# Designing a minibinder against thioredoxin

The target is thioredoxin from Bacteria candidate phyla.

Target sequence: MKEQESATADNPLSKALKSKRPVLADFGRGTCIPCKMMQPILEKLQKEYAGKAEVLIIDVGEYAALARKYKIMMIPTQIFFDPSGKEVYRHQGFMPEQDIIAQLKKMGVE

Starting binder sequence: DFDKFINLKFDKKNYKKQFKEMFDFFKKELKKNKKKYKKSPEFINIYYNYKSLREYFYEYIADEEEPDFDEADELLQKPKKVLKKLKKLISQ

Modelled complex:
Amino acid sequence: MKEQESATADNPLSKALKSKRPVLADFGRGTCIPCKMMQPILEKLQKEYAGKAEVLIIDVGEYAALARKYKIMMIPTQIFFDPSGKEVYRHQGFMPEQDIIAQLKKMGVE
Amino acid sequence: DFDKFINLKFDKKNYKKQFKEMFDFFKKELKKNKKKYKKSPEFINIYYNYKSLREYFYEYIADEEEPDFDEADELLQKPKKVLKKLKKLISQ
């Protein structure tokens, strides 16, 4: 009953995965305090990594089917995808900026 | 009793009861420690992890007659880890 069946082919993540750049997708919700703490970090990194990596902020209420597909059991959750679209790492909970930068470096960004 | 729930082994026959008892214990311990730790970033993170995991269980696992048992087992491991973090925090 509460399973949501939204279209999945043209969601923000599927579009970003077509870019052939690394993708960071943060799954969260605006009412979640650790998610609110992530937002300024993600907005800064969006600007700093423009053209190098896609940085997405995904609301799990708006994209419930997508969140279910990726088994988002805790929010916030950060999922890192390589340029081929493969999930290579995920972190659950608040993720400090320096840890995000370190993970992107491991993926060859910069 | 932290150790009871931290050491739970997934039981296909009783998993709904396992989850419900664990989340009830989790809720009780969060309430007990809220006043002392309400401004702790680690406590806030533990609280929201508990809330997310509980919502996932009730949304996708609790009402299914035959859920994905591998998924339910995977889910059970996460609050065990978060409960360990709470135990460590309150032992300081």
């Amino acid at each position: 009953m509460k399973e949501q069946e939204s279209a999945t082919a043209d969601n923000p993540l599927s579009k970003a995965l077509k870019s052939k750049r690394p993708v960071l997708a943060d799954f969260g919700r605006g009412t979640c305090i650790p998610c609110k703490m992530m937002q300024p970090i993600l907005e800064k990194l969006q600007k700093e990594y423009a053209g190098k990596a896609e940085v997405l902020i995904i609301d799990v209420g708006e994209y419930a089917a997508l969140a279910r597909k990726y088994k988002i059991m805790m929010i916030p959750t950060q999922i890192f995808f390589d340029p081929s679209g493969k999930e290579v790492y995920r972190h659950q909970g608040f993720m400090p900026e320096q840890d995000i930068i370190a993970q992107l470096k491991k993926m060859g960004v910069e | 009793d932290f150790d009871k729930f931290i050491n739970l082994k997934f039981d296909k026959k009783n998993y709904k009861k396992q989850f419900k008892e664990m989340f009830d214990f989790f809720k009780k311990e969060l309430k007990k420690n809220k006043k002392k730790y309400k401004k702790s970033p680690e406590f806030i993170n533990i609280y929201y992890n508990y809330k997310s995991l509980r919502e996932y269980f009730y949304e996708y696992i609790a009402d299914e007659e035959e859920p994905d048992f591998d998924e339910a087992d995977e889910l059970l491991q996460k609050p065990k880890k978060v409960l360990k973090k709470l135990k460590k925090l309150i032992s300081q």

All structures and binding outcomes here are computed by a structure prediction model, and none is measured in an experiment.

## 1. N45Q, Y48E and N49F

On binder helix 3, Asn45 grazes the target's Pro34, Gly93 and Phe94, Tyr48 lies against its Cys32, Ile33 and Pro34, and Asn49 meets its Met74. What happens when N45Q, Y48E and N49F come together?

The mutant ranks far lower than its parent, the starting design, and cannot be placed reliably on the target. This mutant alone cannot show which edit is responsible.

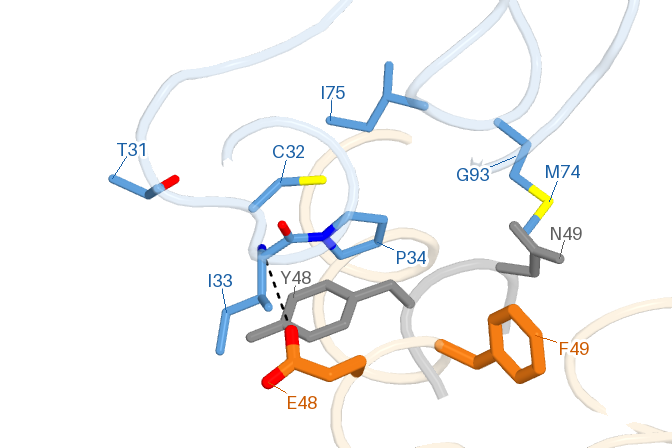
Y48E and N49F near target Cys32, Ile33, Pro34 and Met74, with old side chains gray, new ones orange and target residues blue. Only one of the repeated predictions is pictured each time, with dashes for its possible hydrogen bonds; some don't hold up in repeat predictions, and the text doesn't count them.

## 2. K78N

Lys78, on binder helix 4, rests against target Met73. How does the shorter, neutral side chain of K78N fare?

Predicted affinity is lower, and the binding mode becomes uncertain. Lysine's long hydrocarbon stem probably reaches the methionine better than asparagine can.

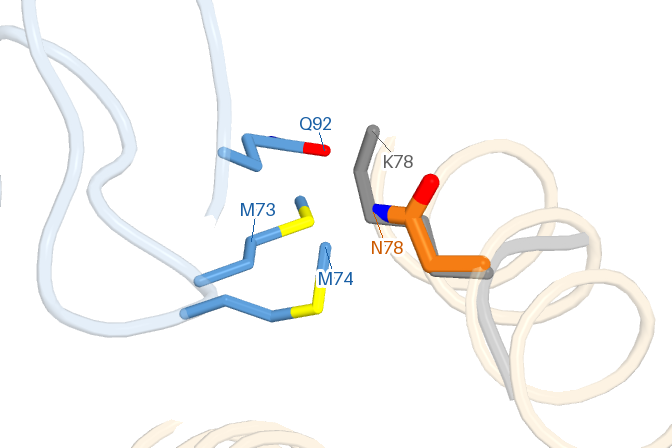
K78N, overlaid on the parent's pose, near target Met73, Met74 and Gln92.

## 3. N49F

The binder's polar Asn49 touches the target's hydrophobic Met74. What does an aromatic ring do here, with N49F alone?

The edit is predicted to be strongly deleterious, and no dependable pose emerges. Although phenylalanine often pairs well with methionine, this site may lack room for it or need a polar group.

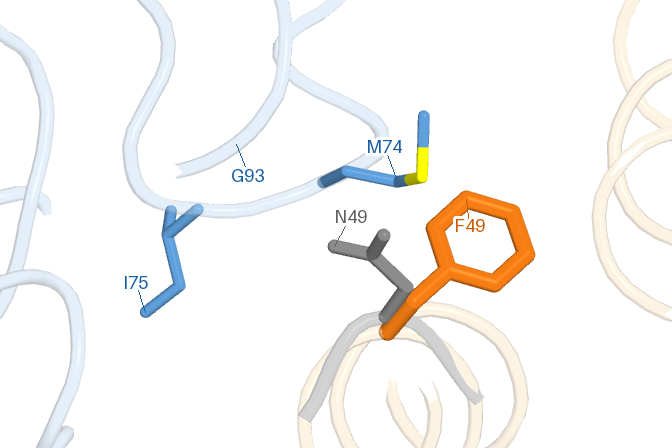
N49F, overlaid on the parent's pose, near target Met74, Ile75 and Gly93.

## 4. Y48E

Binder Tyr48 covers target Cys32, Ile33 and Pro34. What follows when Y48E alone trades its ring for a carboxylate?

This mutant is expected to be a much weaker binder. Its placement is unresolved, but a charge is probably a poor substitute for a broad ring on this nonpolar patch.

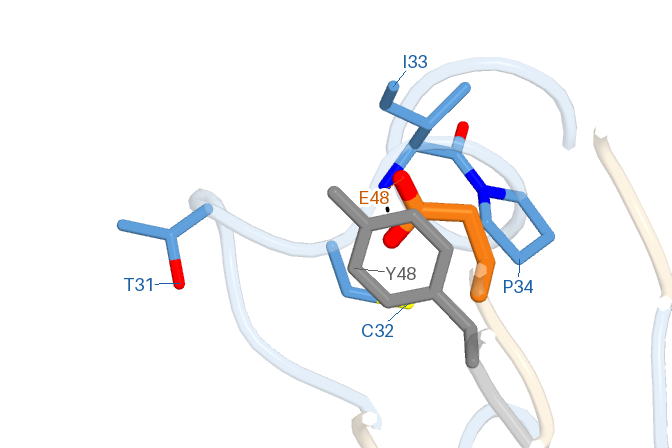
Y48E beside target Thr31, Cys32, Ile33 and Pro34.

## 5. N45M, Y56M and E74D

Binder Tyr56 hydrogen-bonds to target Arg68 and leans on Ile72 and Met73. The binder's Glu74 also meets that methionine, while its Asn45 only skims the target. How do N45M, Y56M and E74D fare together?

They are predicted to destabilize the complex greatly, leaving no clear pose. Losing tyrosine's ring and hydroxyl may matter, though the effects cannot be separated.

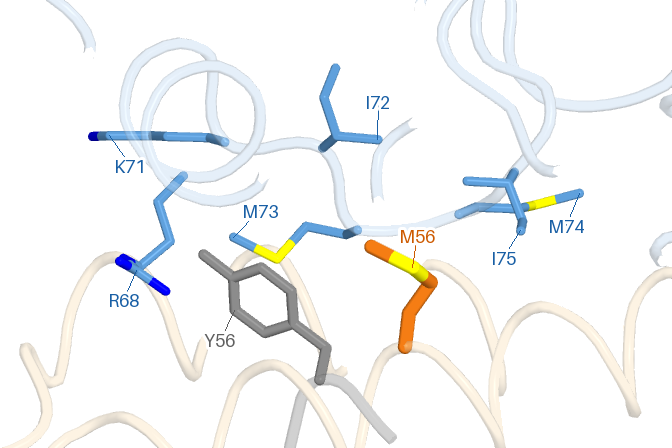
Y56M near target Arg68, Ile72 and Met73.

## 6. Y60N

Tyr60, on binder helix 3, lies against target Arg68. What comes of putting a small amide there with Y60N?

The mutant ranks lower, with an uncertain position on the target. In this parent, the ring may give the arginine a useful surface to rest on.

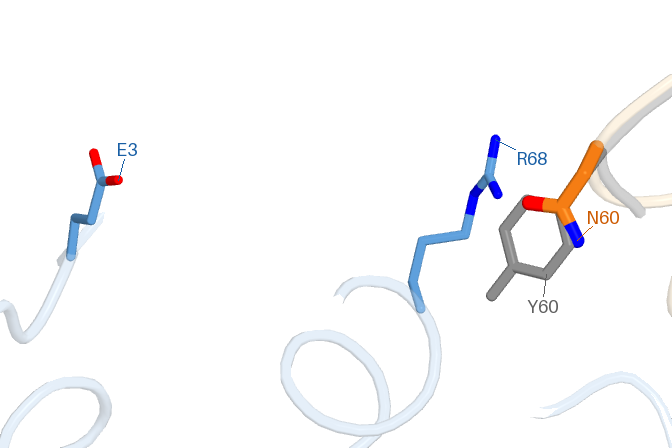
Y60N with target Glu3 and Arg68.

## 7. E74H

Glu74, on binder helix 4, contacts target Met73. How does the complex respond to the imidazole ring of E74H?

Predicted affinity is far lower, and the model settles on no arrangement. Histidine may fit less well than flexible glutamate, or the negative charge may matter near target Lys71.

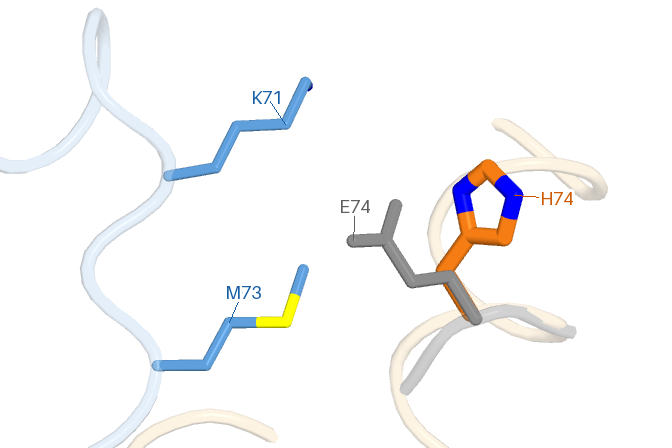
E74H beside target Lys71 and Met73.

## 8. N49Y, Y56R and Y60Q

Binder Asn49 touches target Met74, while binder Tyr56 and Tyr60 both engage target Arg68. What do N49Y, Y56R and Y60Q do in combination?

A much weaker binder is expected, with no trustworthy pose. Bulk at position 49 and a positive charge facing target Arg68 are both plausible causes.

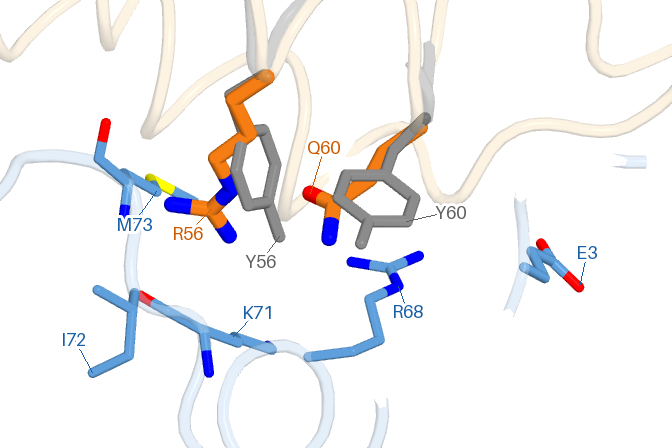
Y56R and Y60Q, overlaid on the parent's pose, near target Arg68, Lys71 and Met73.

## 9. N49L

Leucine is close to asparagine in size but nonpolar. How does N49L affect the place where binder Asn49 meets target Met74?

It ranks far lower and lacks a reliable pose, so the starting design is still the parent. With leucine and phenylalanine both faring poorly, the amide's polarity seems to matter, beyond size alone.

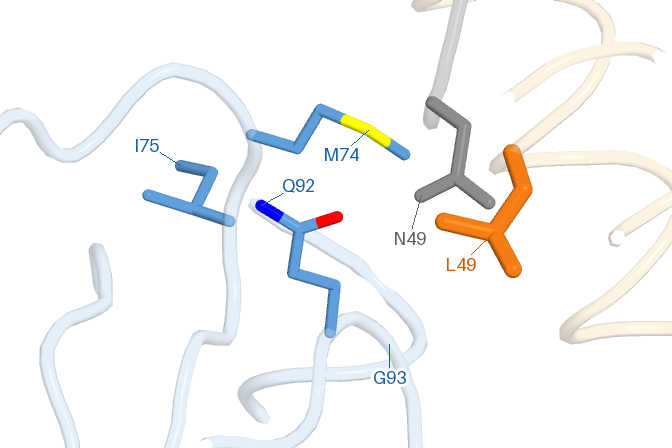
N49L near target Met74, Ile75 and Gln92.

## 10. S52R, Y60N and K78R

Binder Ser52 touches target Met74 and hydrogen-bonds to the backbone of Ile75. Binder Tyr60 and Lys78 meet target Arg68 and Met73, respectively. What results from S52R, Y60N and K78R?

Predicted affinity is higher, and this mutant becomes the parent. Arg52 stretches across target Val60, Met74 and Ile75 and hydrogen-bonds to the Ile72 backbone. Asn60 keeps contact with target Arg68 and adds a backbone hydrogen bond to it, while Arg78 spans target Met73 and Met74.

Elsewhere, salt bridges form from binder Glu55 to target Arg29 and from binder Glu64 to target Arg68. Binder Tyr56 trades its hydrogen bond to Arg68 for packing. The arginines' reach may explain the gain, since Y60N alone ranks lower, but this mutant isolates no single edit.

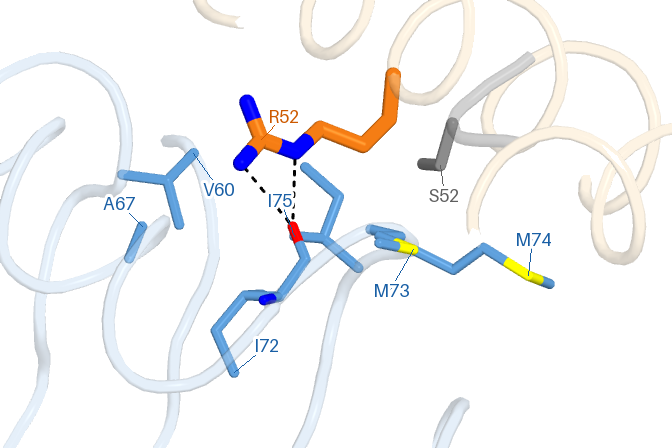
S52R among target Val60, Ile72, Met74 and Ile75.

## 11. N45Q

In this parent, binder Asn45 only brushes target Pro34. What difference does the extra methylene of N45Q make?

The edit is predicted to be strongly beneficial and is carried forward. Gln45 sits against target Pro34 and hydrogen-bonds to the backbone of target Ile75, while binder Asn49 gains a hydrogen bond to target Gln92. The added length apparently brings the amide within reach of the backbone. In the first mutant, any such benefit is probably masked by Y48E and N49F.

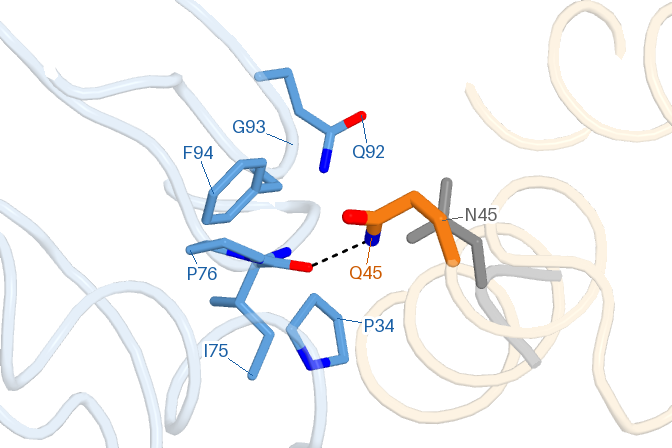
N45Q near target Pro34, Ile75 and Gln92.

## 12. E55N, Y56T and E64R

Binder Glu55 pairs with target Arg29, and Glu64, in a binder loop, with target Arg68. Binder Tyr56 lies against target Arg68, Lys71, Ile72 and Met73. Where do E55N, Y56T and E64R leave the design?

It ranks far lower, with no well-defined pose. Removing one acid, reversing another's charge and losing the ring could each contribute.

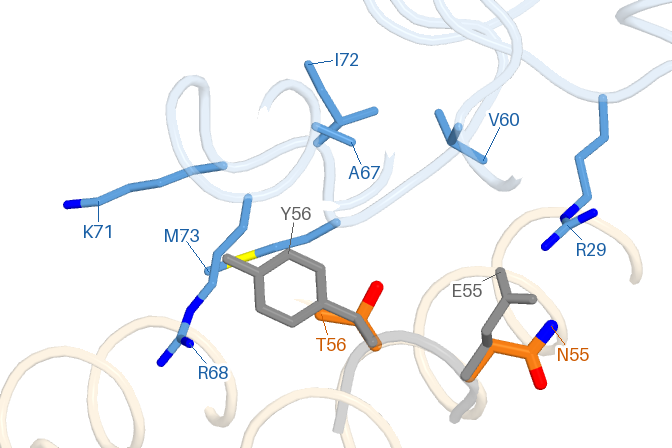
Y56T and E55N, overlaid on the parent's pose, near target Arg29, Arg68 and Met73.

## 13. R52S

Binder Arg52 contacts target Val60, Met74, Ile75 and the Ile72 backbone. What if R52S alone restores the original serine?

The reversal is predicted to destabilize the complex markedly. Ser52 hydrogen-bonds to the backbone of target Met73 but loses the arginine's packing. Binder Tyr56 also parts from target Lys71, although binder Ile44 gains target Pro34. This isolates Arg52 as important, probably because it combines a long nonpolar stem with a hydrogen-bonding tip.

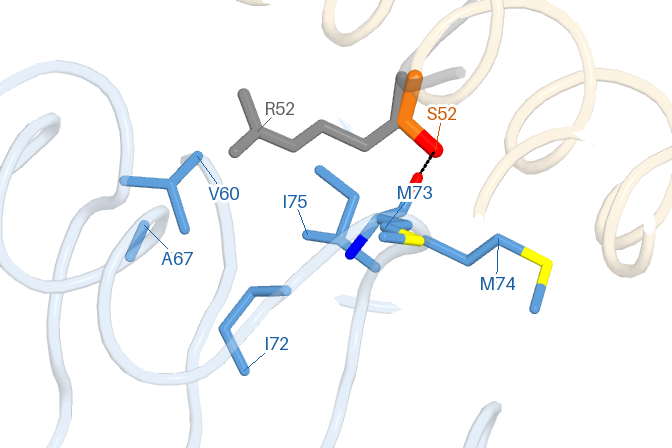
R52S among target Val60, Ile72, Met73 and Met74.

## 14. P41L

Pro41, on binder helix 3, has no consistent contact with the target. What does the longer side chain of P41L bring?

The mutant is expected to be a weaker binder. Yet Leu41 reaches target Met37, and binder Ile44 and Arg52 pick up target Pro34 and Met73, respectively. These added contacts do not explain the decline.

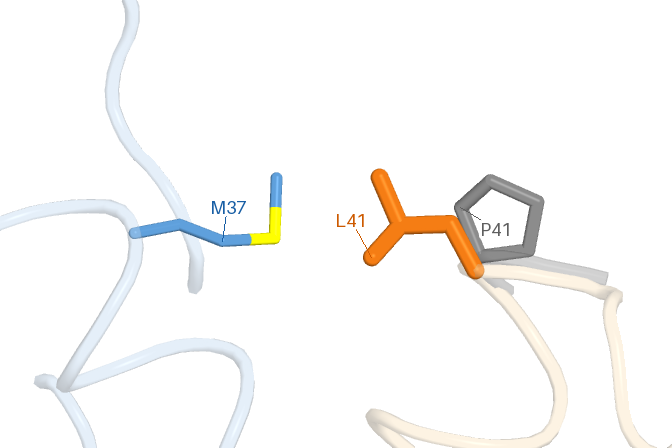
P41L beside target Met37.

## 15. Q45N, N60Y and R78K

Binder Gln45 engages the target's Pro34 and Ile75 backbone, Asn60 its Arg68, and Arg78 its Met73 and Met74. What happens when Q45N, N60Y and R78K return them to their starting identities?

Predicted affinity is much lower. Asn45 loses the backbone bond and Lys78 loses target Met74, although Tyr60 retains target Arg68 and hydrogen-bonds to the Ala64 backbone. Given mutant 11, shortening residue 45 likely explains part of the drop.

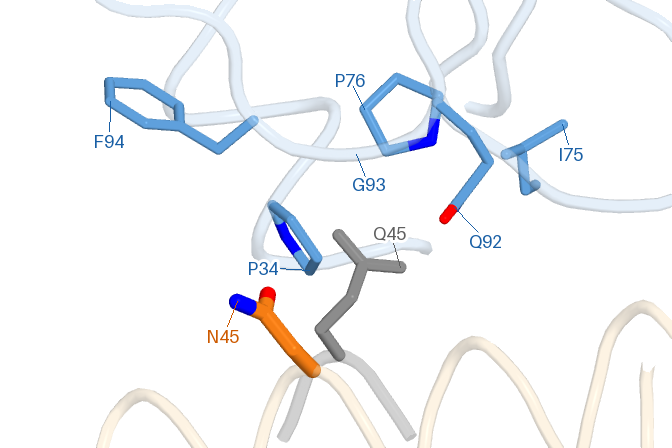
Q45N near target Pro34, Ile75 and Gly93.

## 16. L53E

Leu53, on binder helix 3, nestles against target Met73 and Met74. How does the negative charge of L53E sit there?

It is predicted to be highly deleterious, and the binder's placement becomes doubtful. Burying a carboxylate against methionines probably strips away its water without supplying a compensating partner.

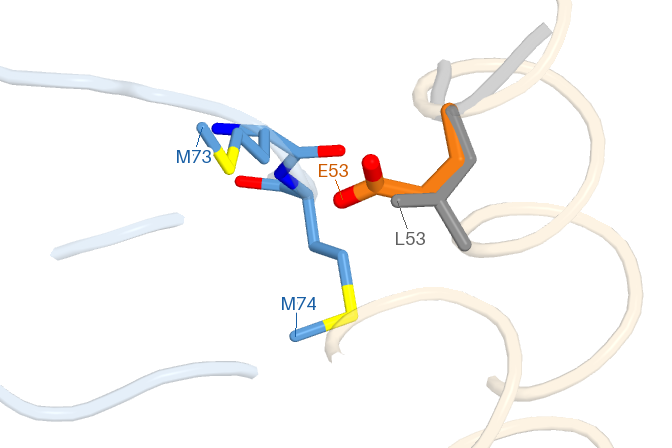
L53E, overlaid on the parent's pose, beside target Met73 and Met74.

## 17. L75W

Leu75, on binder helix 4, also touches target Met73. What is the effect of a larger hydrophobic group, as in L75W?

The mutant ranks far lower. Trp75 still meets target Met73, and binder Arg52 now does too, but binder Arg78 loses target Met74. The bulky indole may disturb the fit around the methionines.

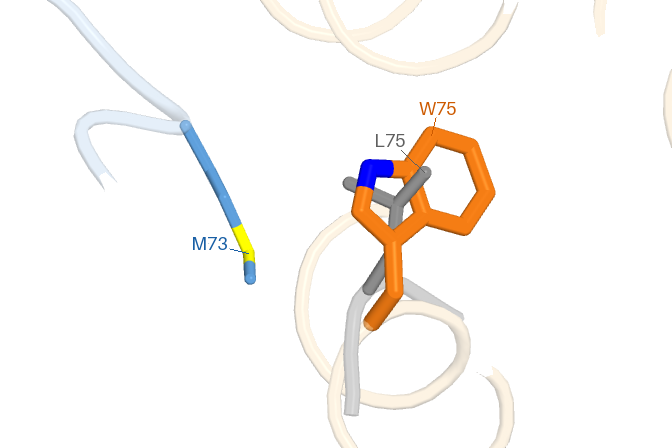
L75W beside target Met73.

## 18. R52S, E55D and N60F

Binder Arg52 spans the target's Val60, Met74 and Ile75, Glu55 pairs with its Arg29, and Asn60 meets its Arg68. How do R52S, E55D and N60F compare with the parent?

The result is expected to be a far weaker binder, and the parent stays. Ser52 touches target Met74 and bonds to the Met73 backbone, and Phe60 rests on target Ala64 and Arg68. Asp55 loses the salt bridge, probably for lack of reach. R52S is very costly alone, so the other edits' share is unclear.

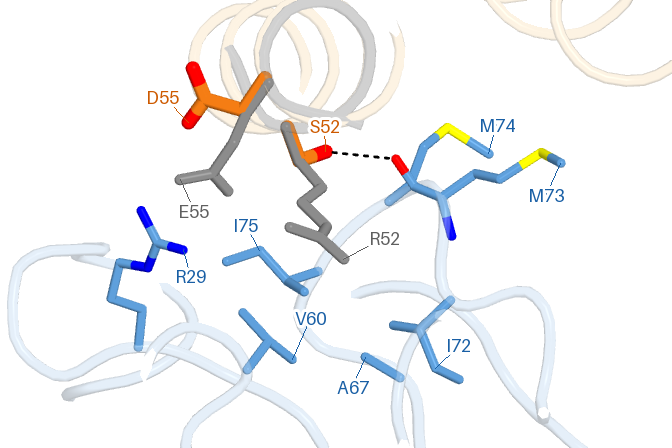
R52S and E55D near target Arg29, Val60, Met73 and Met74.

## What the predictions favor

The best design is mutant 11, which carries N45Q, S52R, Y60N and K78R. It ranks far higher than the start and has a confidently predicted interface.

Final binder sequence: DFDKFINLKFDKKNYKKQFKEMFDFFKKELKKNKKKYKKSPEFIQIYYNYKRLREYFYENIADEEEPDFDEADELLQRPKKVLKKLKKLISQ

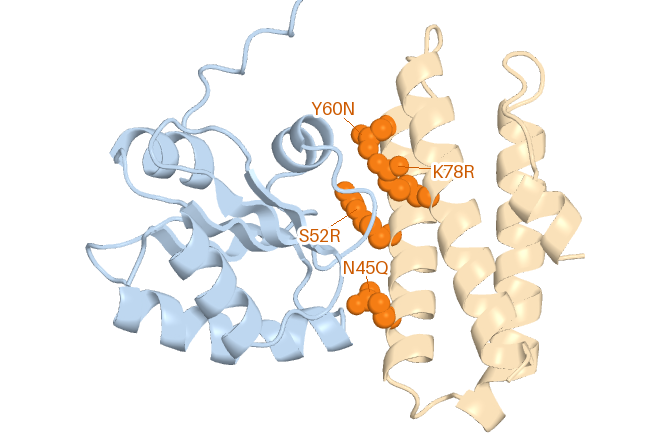
The final complex, with the target pale blue, the binder pale orange and side chains that differ from the start as orange spheres.

The predictions favor a binder that surrounds target Met73 and Met74 with well-fitted side chains: Leu53 and Tyr56 from helix 3, and Glu74, Leu75 and a long residue such as Arg78 from helix 4. The ring of binder Tyr48 suits the target patch from Cys32 to Pro34.

Among polar residues, the clearest support is for binder Gln45 and Arg52, both long enough to pack against the target and hydrogen-bond to its backbone, and for the small amide of binder Asn49, facing target Gln92. Binder glutamates at 55, 64, 71 and 74 complement target Arg29, Arg68 and Lys71, though only Glu74 is tested alone.

On the binder, the predictions disfavor acids at 48 and 53, hydrophobic replacements at 49, shorter side chains at 45, 52 and 78, histidine at 74, tryptophan at 75 and, despite its added contacts, leucine at 41.